Interviewer: The target is an Acinetobacter integrase arm-type DNA-binding domain-containing protein: MAKLIVNLTDTKLRAEISAQKKAPDKVKKLSDGNGLYLYIDKKCGTYWRFDYVRPISKKRATLSIGVYPEITLAMARKYRDEYREMLADNRDPSVEKKLEEDQAKNALANTFEQVAREFMKTESVMPSTAQ

The starting nanobody is: QVQLQESGGGLVQAGGSLRLSCAASGRTILGFLVGWFRQAPGKEREFVAAVRGLTGITYYADSVKGRFTISRDNAKNTVFLQMNSLKPEDTAVYYCAGKRYIGSGSSRTSETYWGKGTQVTVSS

Predicted starting complex, target first:
Amino acid sequence: MAKLIVNLTDTKLRAEISAQKKAPDKVKKLSDGNGLYLYIDKKCGTYWRFDYVRPISKKRATLSIGVYPEITLAMARKYRDEYREMLADNRDPSVEKKLEEDQAKNALANTFEQVAREFMKTESVMPSTAQ
Amino acid sequence: QVQLQESGGGLVQAGGSLRLSCAASGRTILGFLVGWFRQAPGKEREFVAAVRGLTGITYYADSVKGRFTISRDNAKNTVFLQMNSLKPEDTAVYYCAGKRYIGSGSSRTSETYWGKGTQVTVSS
């Protein structure tokens, strides 16, 4: 039997944050399903996080999305869905971030030339329309 | 699949500014490499600028450094090109391109999507 997930609402978020301020002795994790949750620390900081399984190693991993309320519930859900699209493409968002950073630091490779070559591969699709 | 729509082109005097937009639909561009190319009549398409979707790291052709700024807004699934201090030699059709990656390591493949282009004309 699949676990029943109760989706968050703005009202529930505000209530739980208020409750944390009154009794901040424990951290809280408020799940919205499919790996998304709001983490509320003992200092009442509020952070969106995304838990997932790495596609290659199969180990669990966590991504930070951003701070509530600057990142709204709707925006956090959008980020979760976007990361899940990447995972469906067999790409690990954490590994991909590291790859992008490492490529940017490679002075010997001349990052402009490498980026131009990435676009100029023969598998280009033009024009961009519904296919 | 992925559709890219450019906007913001037009006619501008030398020294002026334009802001191009590339709005993506069908799929998030969060993990894409997104860039701008341009093509003047009788010339090959040339790379202008790009931004990596996960980190926001940017790349620029030498001819536009200091004048053009590429940026993104993930909430709008859109990439921008702010073009300042425009010169007549910047006149071209500007194309948005997005590169989607699938897989990792030796299994990695990619698809590239192109917009229809937007005309930028810089008069002297």

None of these binders has been made or tested; all structures and binding effects are predictions.

What does Gly98Ser do in CDR3, numbering sequentially along each chain?

Designer: Gly98 only grazes target Phe119. The mutant ranks higher and becomes the working design. Serine makes the same glancing contact, and other contacts come and go elsewhere, so the cause is unclear.

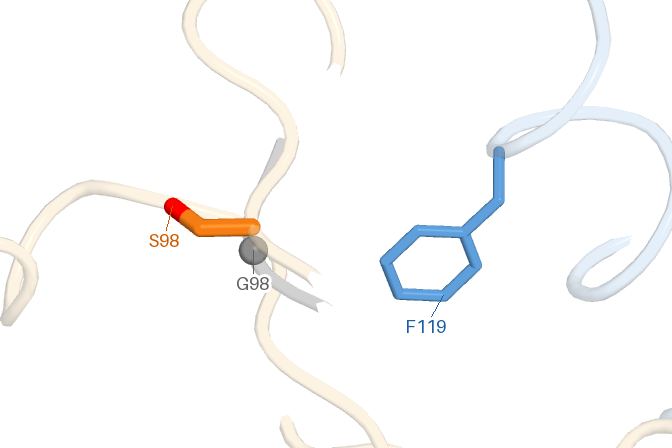
Gly98Ser beside target Phe119, with the old residue gray, the new orange and the target blue. Throughout, dashed lines are the polar contacts of just the one model drawn; only those that persist from model to model count as bonds in the text.

Interviewer: What about Arg27Lys+Arg52Lys+Ser104Ala, one mutation in each CDR?

Designer: Arg27 forms a salt bridge with target Asp89, while Arg52 pairs with target Glu118 and rests against Glu100. Arg27 and Ser104 also hydrogen-bond to the target backbone. Predicted binding is sharply reduced, with no reliable placement of the binder. Lysine may not reproduce arginine's bonding geometry, but no single mutation can be blamed.

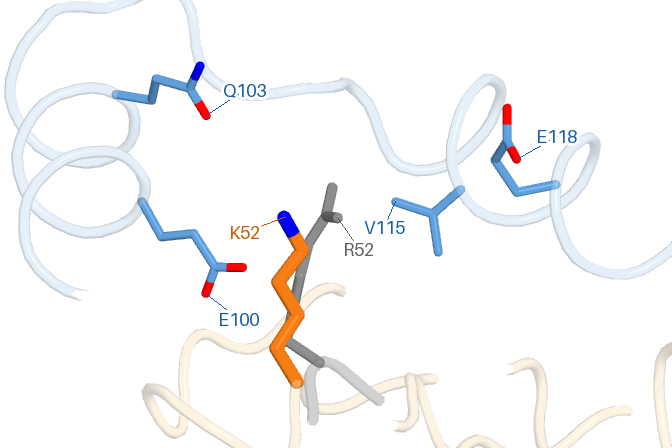
Arg52Lys with target Glu100, Gln103, Val115 and Glu118.

Interviewer: And Thr28Arg in CDR1?

Designer: Thr28 lies against target Glu82 and Glu85, hydrogen-bonding to the latter. Predicted binding is essentially unchanged, so threonine stays. Arginine trades a hydrogen bond for a salt bridge to target Glu82, perhaps an even exchange.

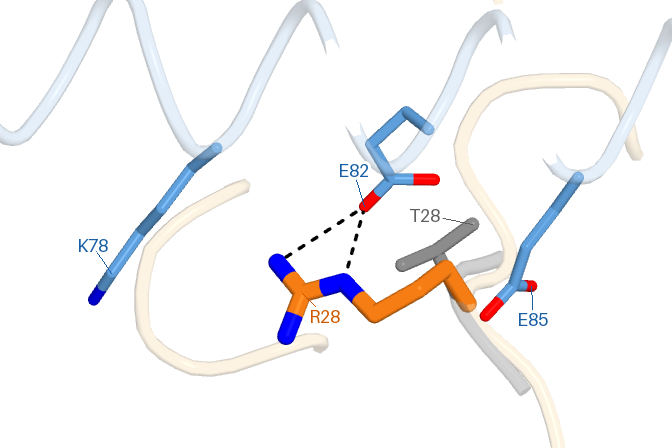
Thr28Arg with target Lys78, Glu82 and Glu85.

Interviewer: How does Ile102Trp fare in CDR3?

Designer: Ile102 touches target Asp89. The modelled interaction gets stronger, and the mutation is kept. The binder shifts, with tryptophan against target Met86 and Arg91. A broad ring probably suits those long side chains better than isoleucine suits a carboxylate.

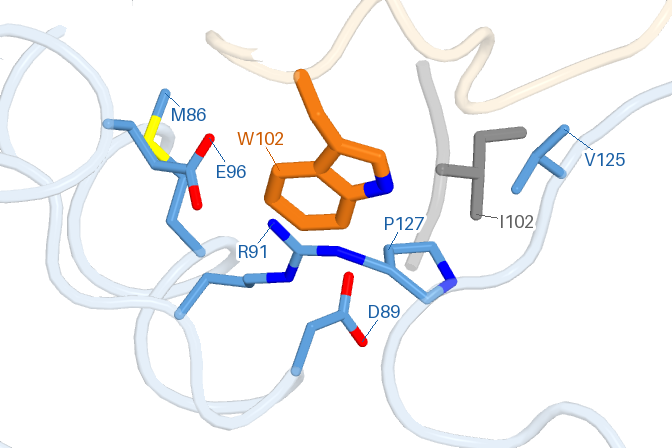
Ile102Trp with target Met86, Asp89, Arg91 and Glu96, the old binder overlaid on the new pose.

Interviewer: What happens with Arg52Ser in CDR2?

Designer: Arg52 still contacts target Glu100 and pairs with Glu118. This mutant ranks lower than the working design. Serine hydrogen-bonds to target Glu100, which apparently does not repay the loss of the salt bridge and some packing elsewhere.

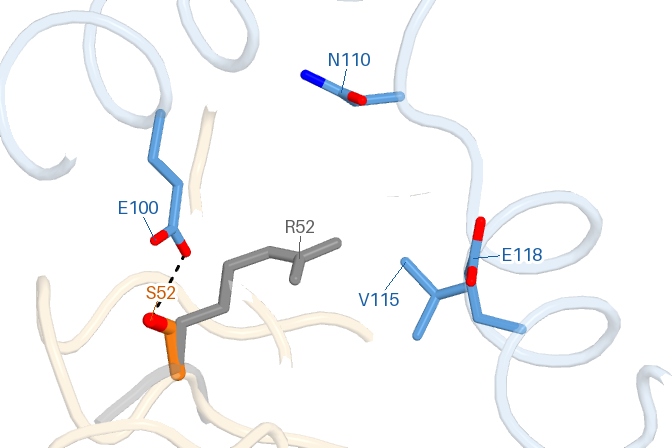
Arg52Ser with target Glu100, Asn110, Val115 and Glu118.

Interviewer: And Tyr101Phe+Arg108Tyr+Thr112Phe, all in CDR3?

Designer: Tyr101 hydrogen-bonds to target Glu100, Arg108 pairs with target Asp89, and Thr112 bonds to the backbone of target Phe119. The modelled interaction gets much weaker. In a shifted pose, binder Phe101 has no lasting partner, Tyr108 brushes target Arg91, and the binder's new Phe112 meets target Phe112, Val115 and Ala116. The lost polar bonds may outweigh that packing, though the individual effects are inseparable.

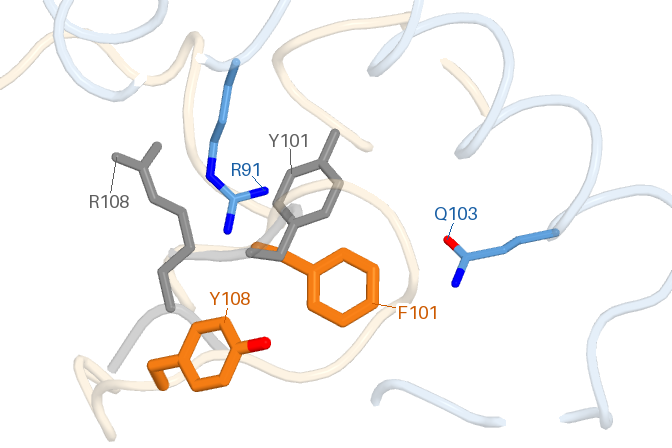
Arg108Tyr and Tyr101Phe with target Arg91 and Gln103, the old binder overlaid on the new pose.

Interviewer: What does Leu54Asn do in CDR2?

Designer: Leu54 nestles against target Met86 and Glu96. The mutation is expected to hurt badly, and no dependable pose emerges. A polar amide probably cannot replace leucine's hydrophobic contact with methionine.

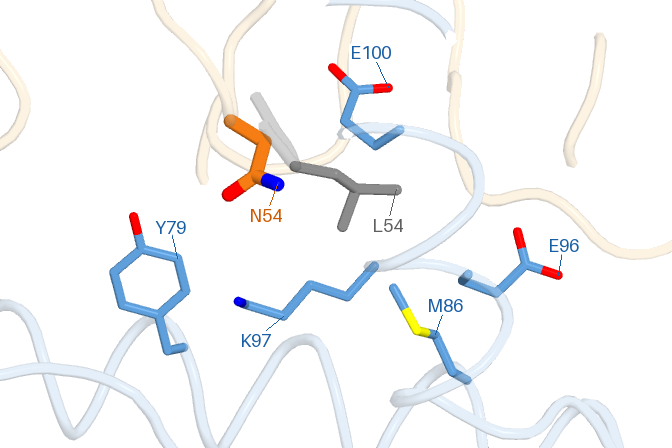
Leu54Asn with target Tyr79, Met86, Glu96, Lys97 and Glu100.

Interviewer: How about Leu30Ile+Leu33Gly+Arg52Ser, across CDR1 and CDR2?

Designer: Leu30 touches target Tyr79, Glu82 and Tyr83; Leu33 touches target Val115, Glu118 and Phe119; Arg52 meets target Glu100 and Glu118. Predicted binding is improved, and all three mutations enter the working design.

The binder repositions. Ile30 lies against target Lys78, Tyr79 and Glu82, Gly33 has no stable contact, and Ser52 and the Gly53 backbone hydrogen-bond to target Glu100. Framework Phe37 and Arg45 gain contacts with target Ala116 and Met120, respectively. Since Arg52Ser alone ranks lower, context seems to matter: removing bulk may allow a fit that suits serine, but no one mutation earns the credit.

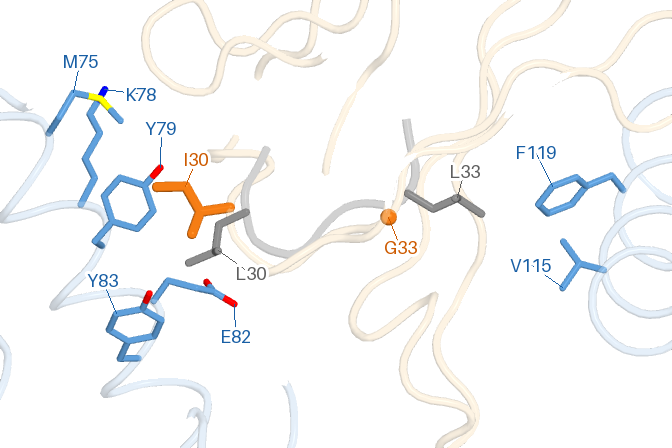
Leu30Ile and Leu33Gly with target residues including Lys78, Tyr79, Glu82, Val115 and Phe119.

Interviewer: What about Arg100Tyr in CDR3?

Designer: Arg100 forms salt bridges with target Glu82 and Glu85. The mutant ranks far lower and cannot be placed with confidence. That acidic patch likely needs a positive charge, which tyrosine lacks.

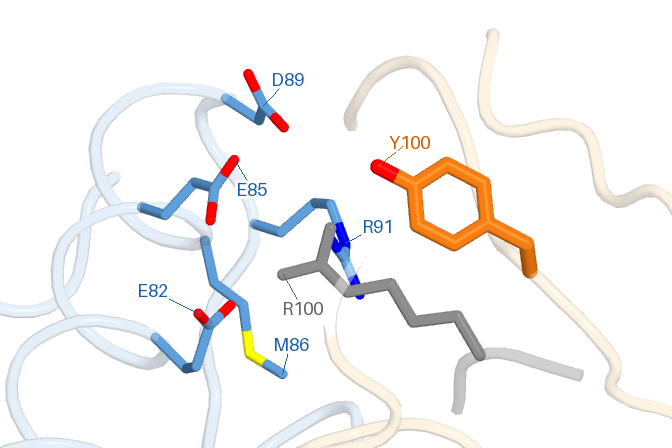
Arg100Tyr with target Glu82, Glu85, Met86, Asp89 and Arg91.

Interviewer: And its neighbour, Tyr101Arg?

Designer: Tyr101 now rests on target Met86 and Arg91 and hydrogen-bonds to Asp89. The modelled interaction gets weaker. Arginine keeps only the contact with target Arg91, where the like charges probably repel.

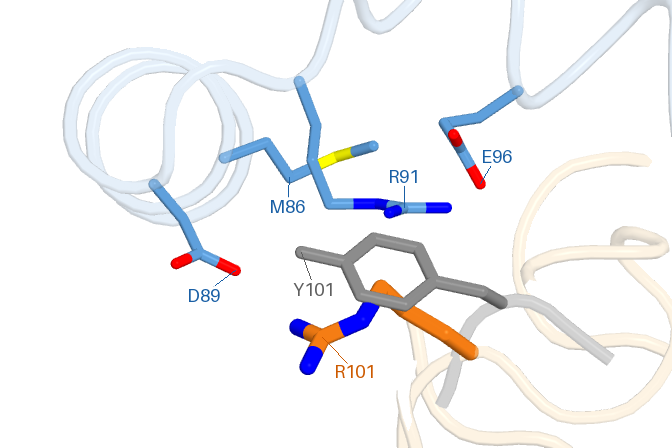
Tyr101Arg with target Met86, Asp89, Arg91 and Glu96.

Interviewer: What comes of Gly53Leu in CDR2?

Designer: Gly53 bonds through its backbone to target Glu100. Predicted binding is greatly reduced, leaving no trustworthy pose. Leucine may crowd the site or disfavor a loop shape that glycine permits.

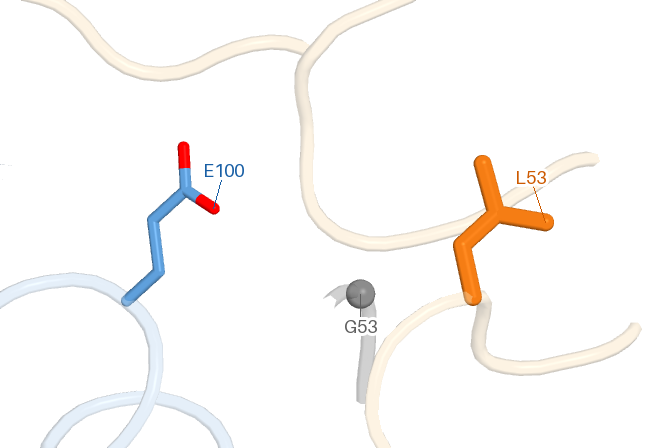
Gly53Leu with target Glu100.

Interviewer: How does Arg108Asn do in CDR3?

Designer: Arg108 now touches target Arg91, despite their like charges. The mutant ranks about the same, so arginine stays. Asparagine has no persistent contact; relief from repulsion may offset lost packing, or the position may matter little.

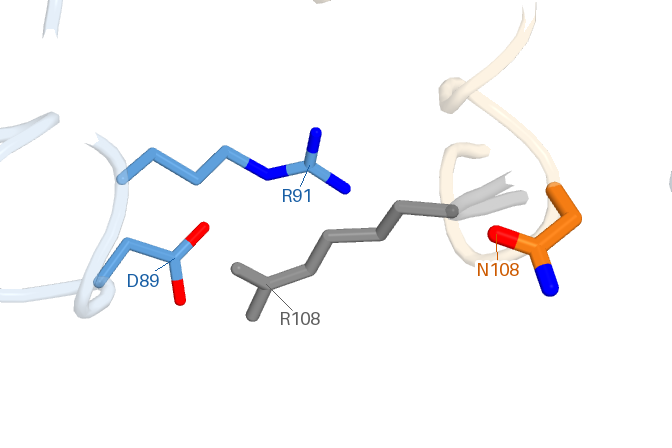
Arg108Asn with target Asp89 and Arg91.

Interviewer: And Tyr101Phe by itself?

Designer: Tyr101 has its ring against target Met86 and Arg91, plus its hydrogen bond to Asp89. Predicted binding is roughly unchanged, and the working design keeps tyrosine. Phenylalanine loses the bond but preserves the packing and also touches target Glu96. Taken with the arginine result, this suggests the ring matters more than the hydroxyl.

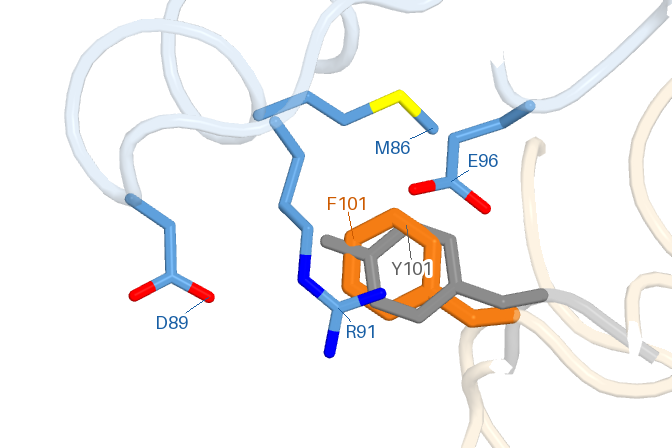
Tyr101Phe with target Met86, Asp89, Arg91 and Glu96.

Interviewer: What about Ala97Leu, at the base of CDR3?

Designer: Ala97 sits against target Phe119. The modelled interaction gets far weaker, with no convincing bound arrangement. Although leucine is hydrophobic, there is probably too little room for it beside that ring.

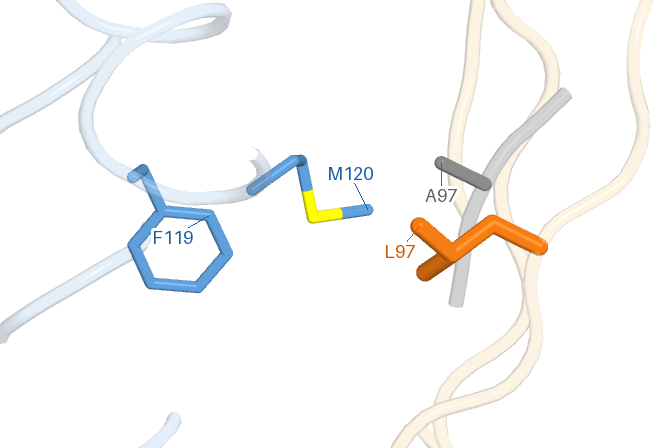
Ala97Leu with target Phe119 and Met120.

Interviewer: And Ser52His in CDR2?

Designer: Ser52 touches and hydrogen-bonds to target Glu100. Histidine is expected to hurt greatly, and the binder's position becomes uncertain. A rigid ring may not fit where serine does, even though flexible arginine is accommodated in the earlier poses.

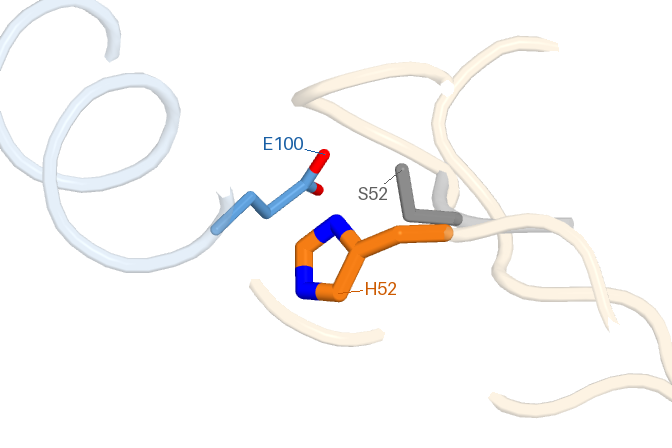
Ser52His with target Glu100, the mutant overlaid on the earlier design's pose.

Interviewer: Which design is best overall?

Designer: The one carrying Leu30Ile+Leu33Gly+Arg52Ser+Gly98Ser+Ile102Trp. It ranks far higher than the start, and its interface is predicted with confidence.

Its sequence is: QVQLQESGGGLVQAGGSLRLSCAASGRTIIGFGVGWFRQAPGKEREFVAAVSGLTGITYYADSVKGRFTISRDNAKNTVFLQMNSLKPEDTAVYYCASKRYWGSGSSRTSETYWGKGTQVTVSS

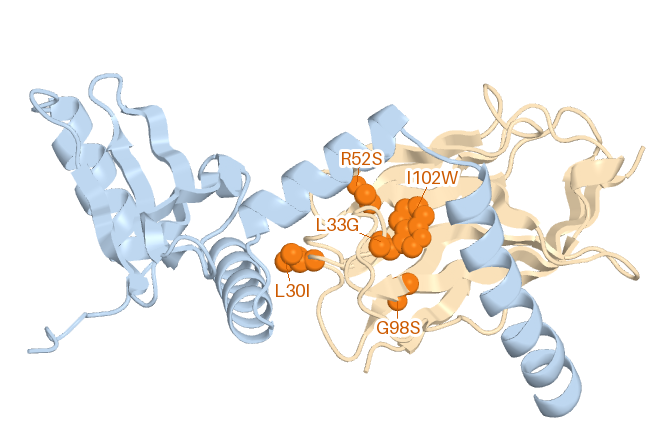
The final complex, with the target pale blue, the binder pale orange and side chains that differ from the start as orange spheres.

Interviewer: What does this target want from a binder?

Designer: The predictions favor positive charge facing target Glu82 and Glu85, supplied by binder Arg100 and Arg27, although the latter is never changed alone. Around target Met86, they favor hydrophobic leucine at binder position 54 and an aromatic ring at 101, either tyrosine or phenylalanine. Tryptophan is preferred over isoleucine at binder position 102, though its partner depends on the pose and ends up being target Val115.

Small residues are favored at the apparent tight spots: binder Ser52 and Gly53 at target Glu100, and binder Ala97 at target Phe119. Ser52 is supported only together with Ile30 and Gly33, while Ser98 is expected to help for reasons the contacts leave open. Framework Phe37, Arg45 and Phe47 also cover the target helix from Phe112 to Glu123, but no mutant probes them.

The predictions argue against histidine at binder position 52, added bulk at 53 or 97, a polar amide at 54, losing the charge at 100, and a positive charge at 101 beside target Arg91.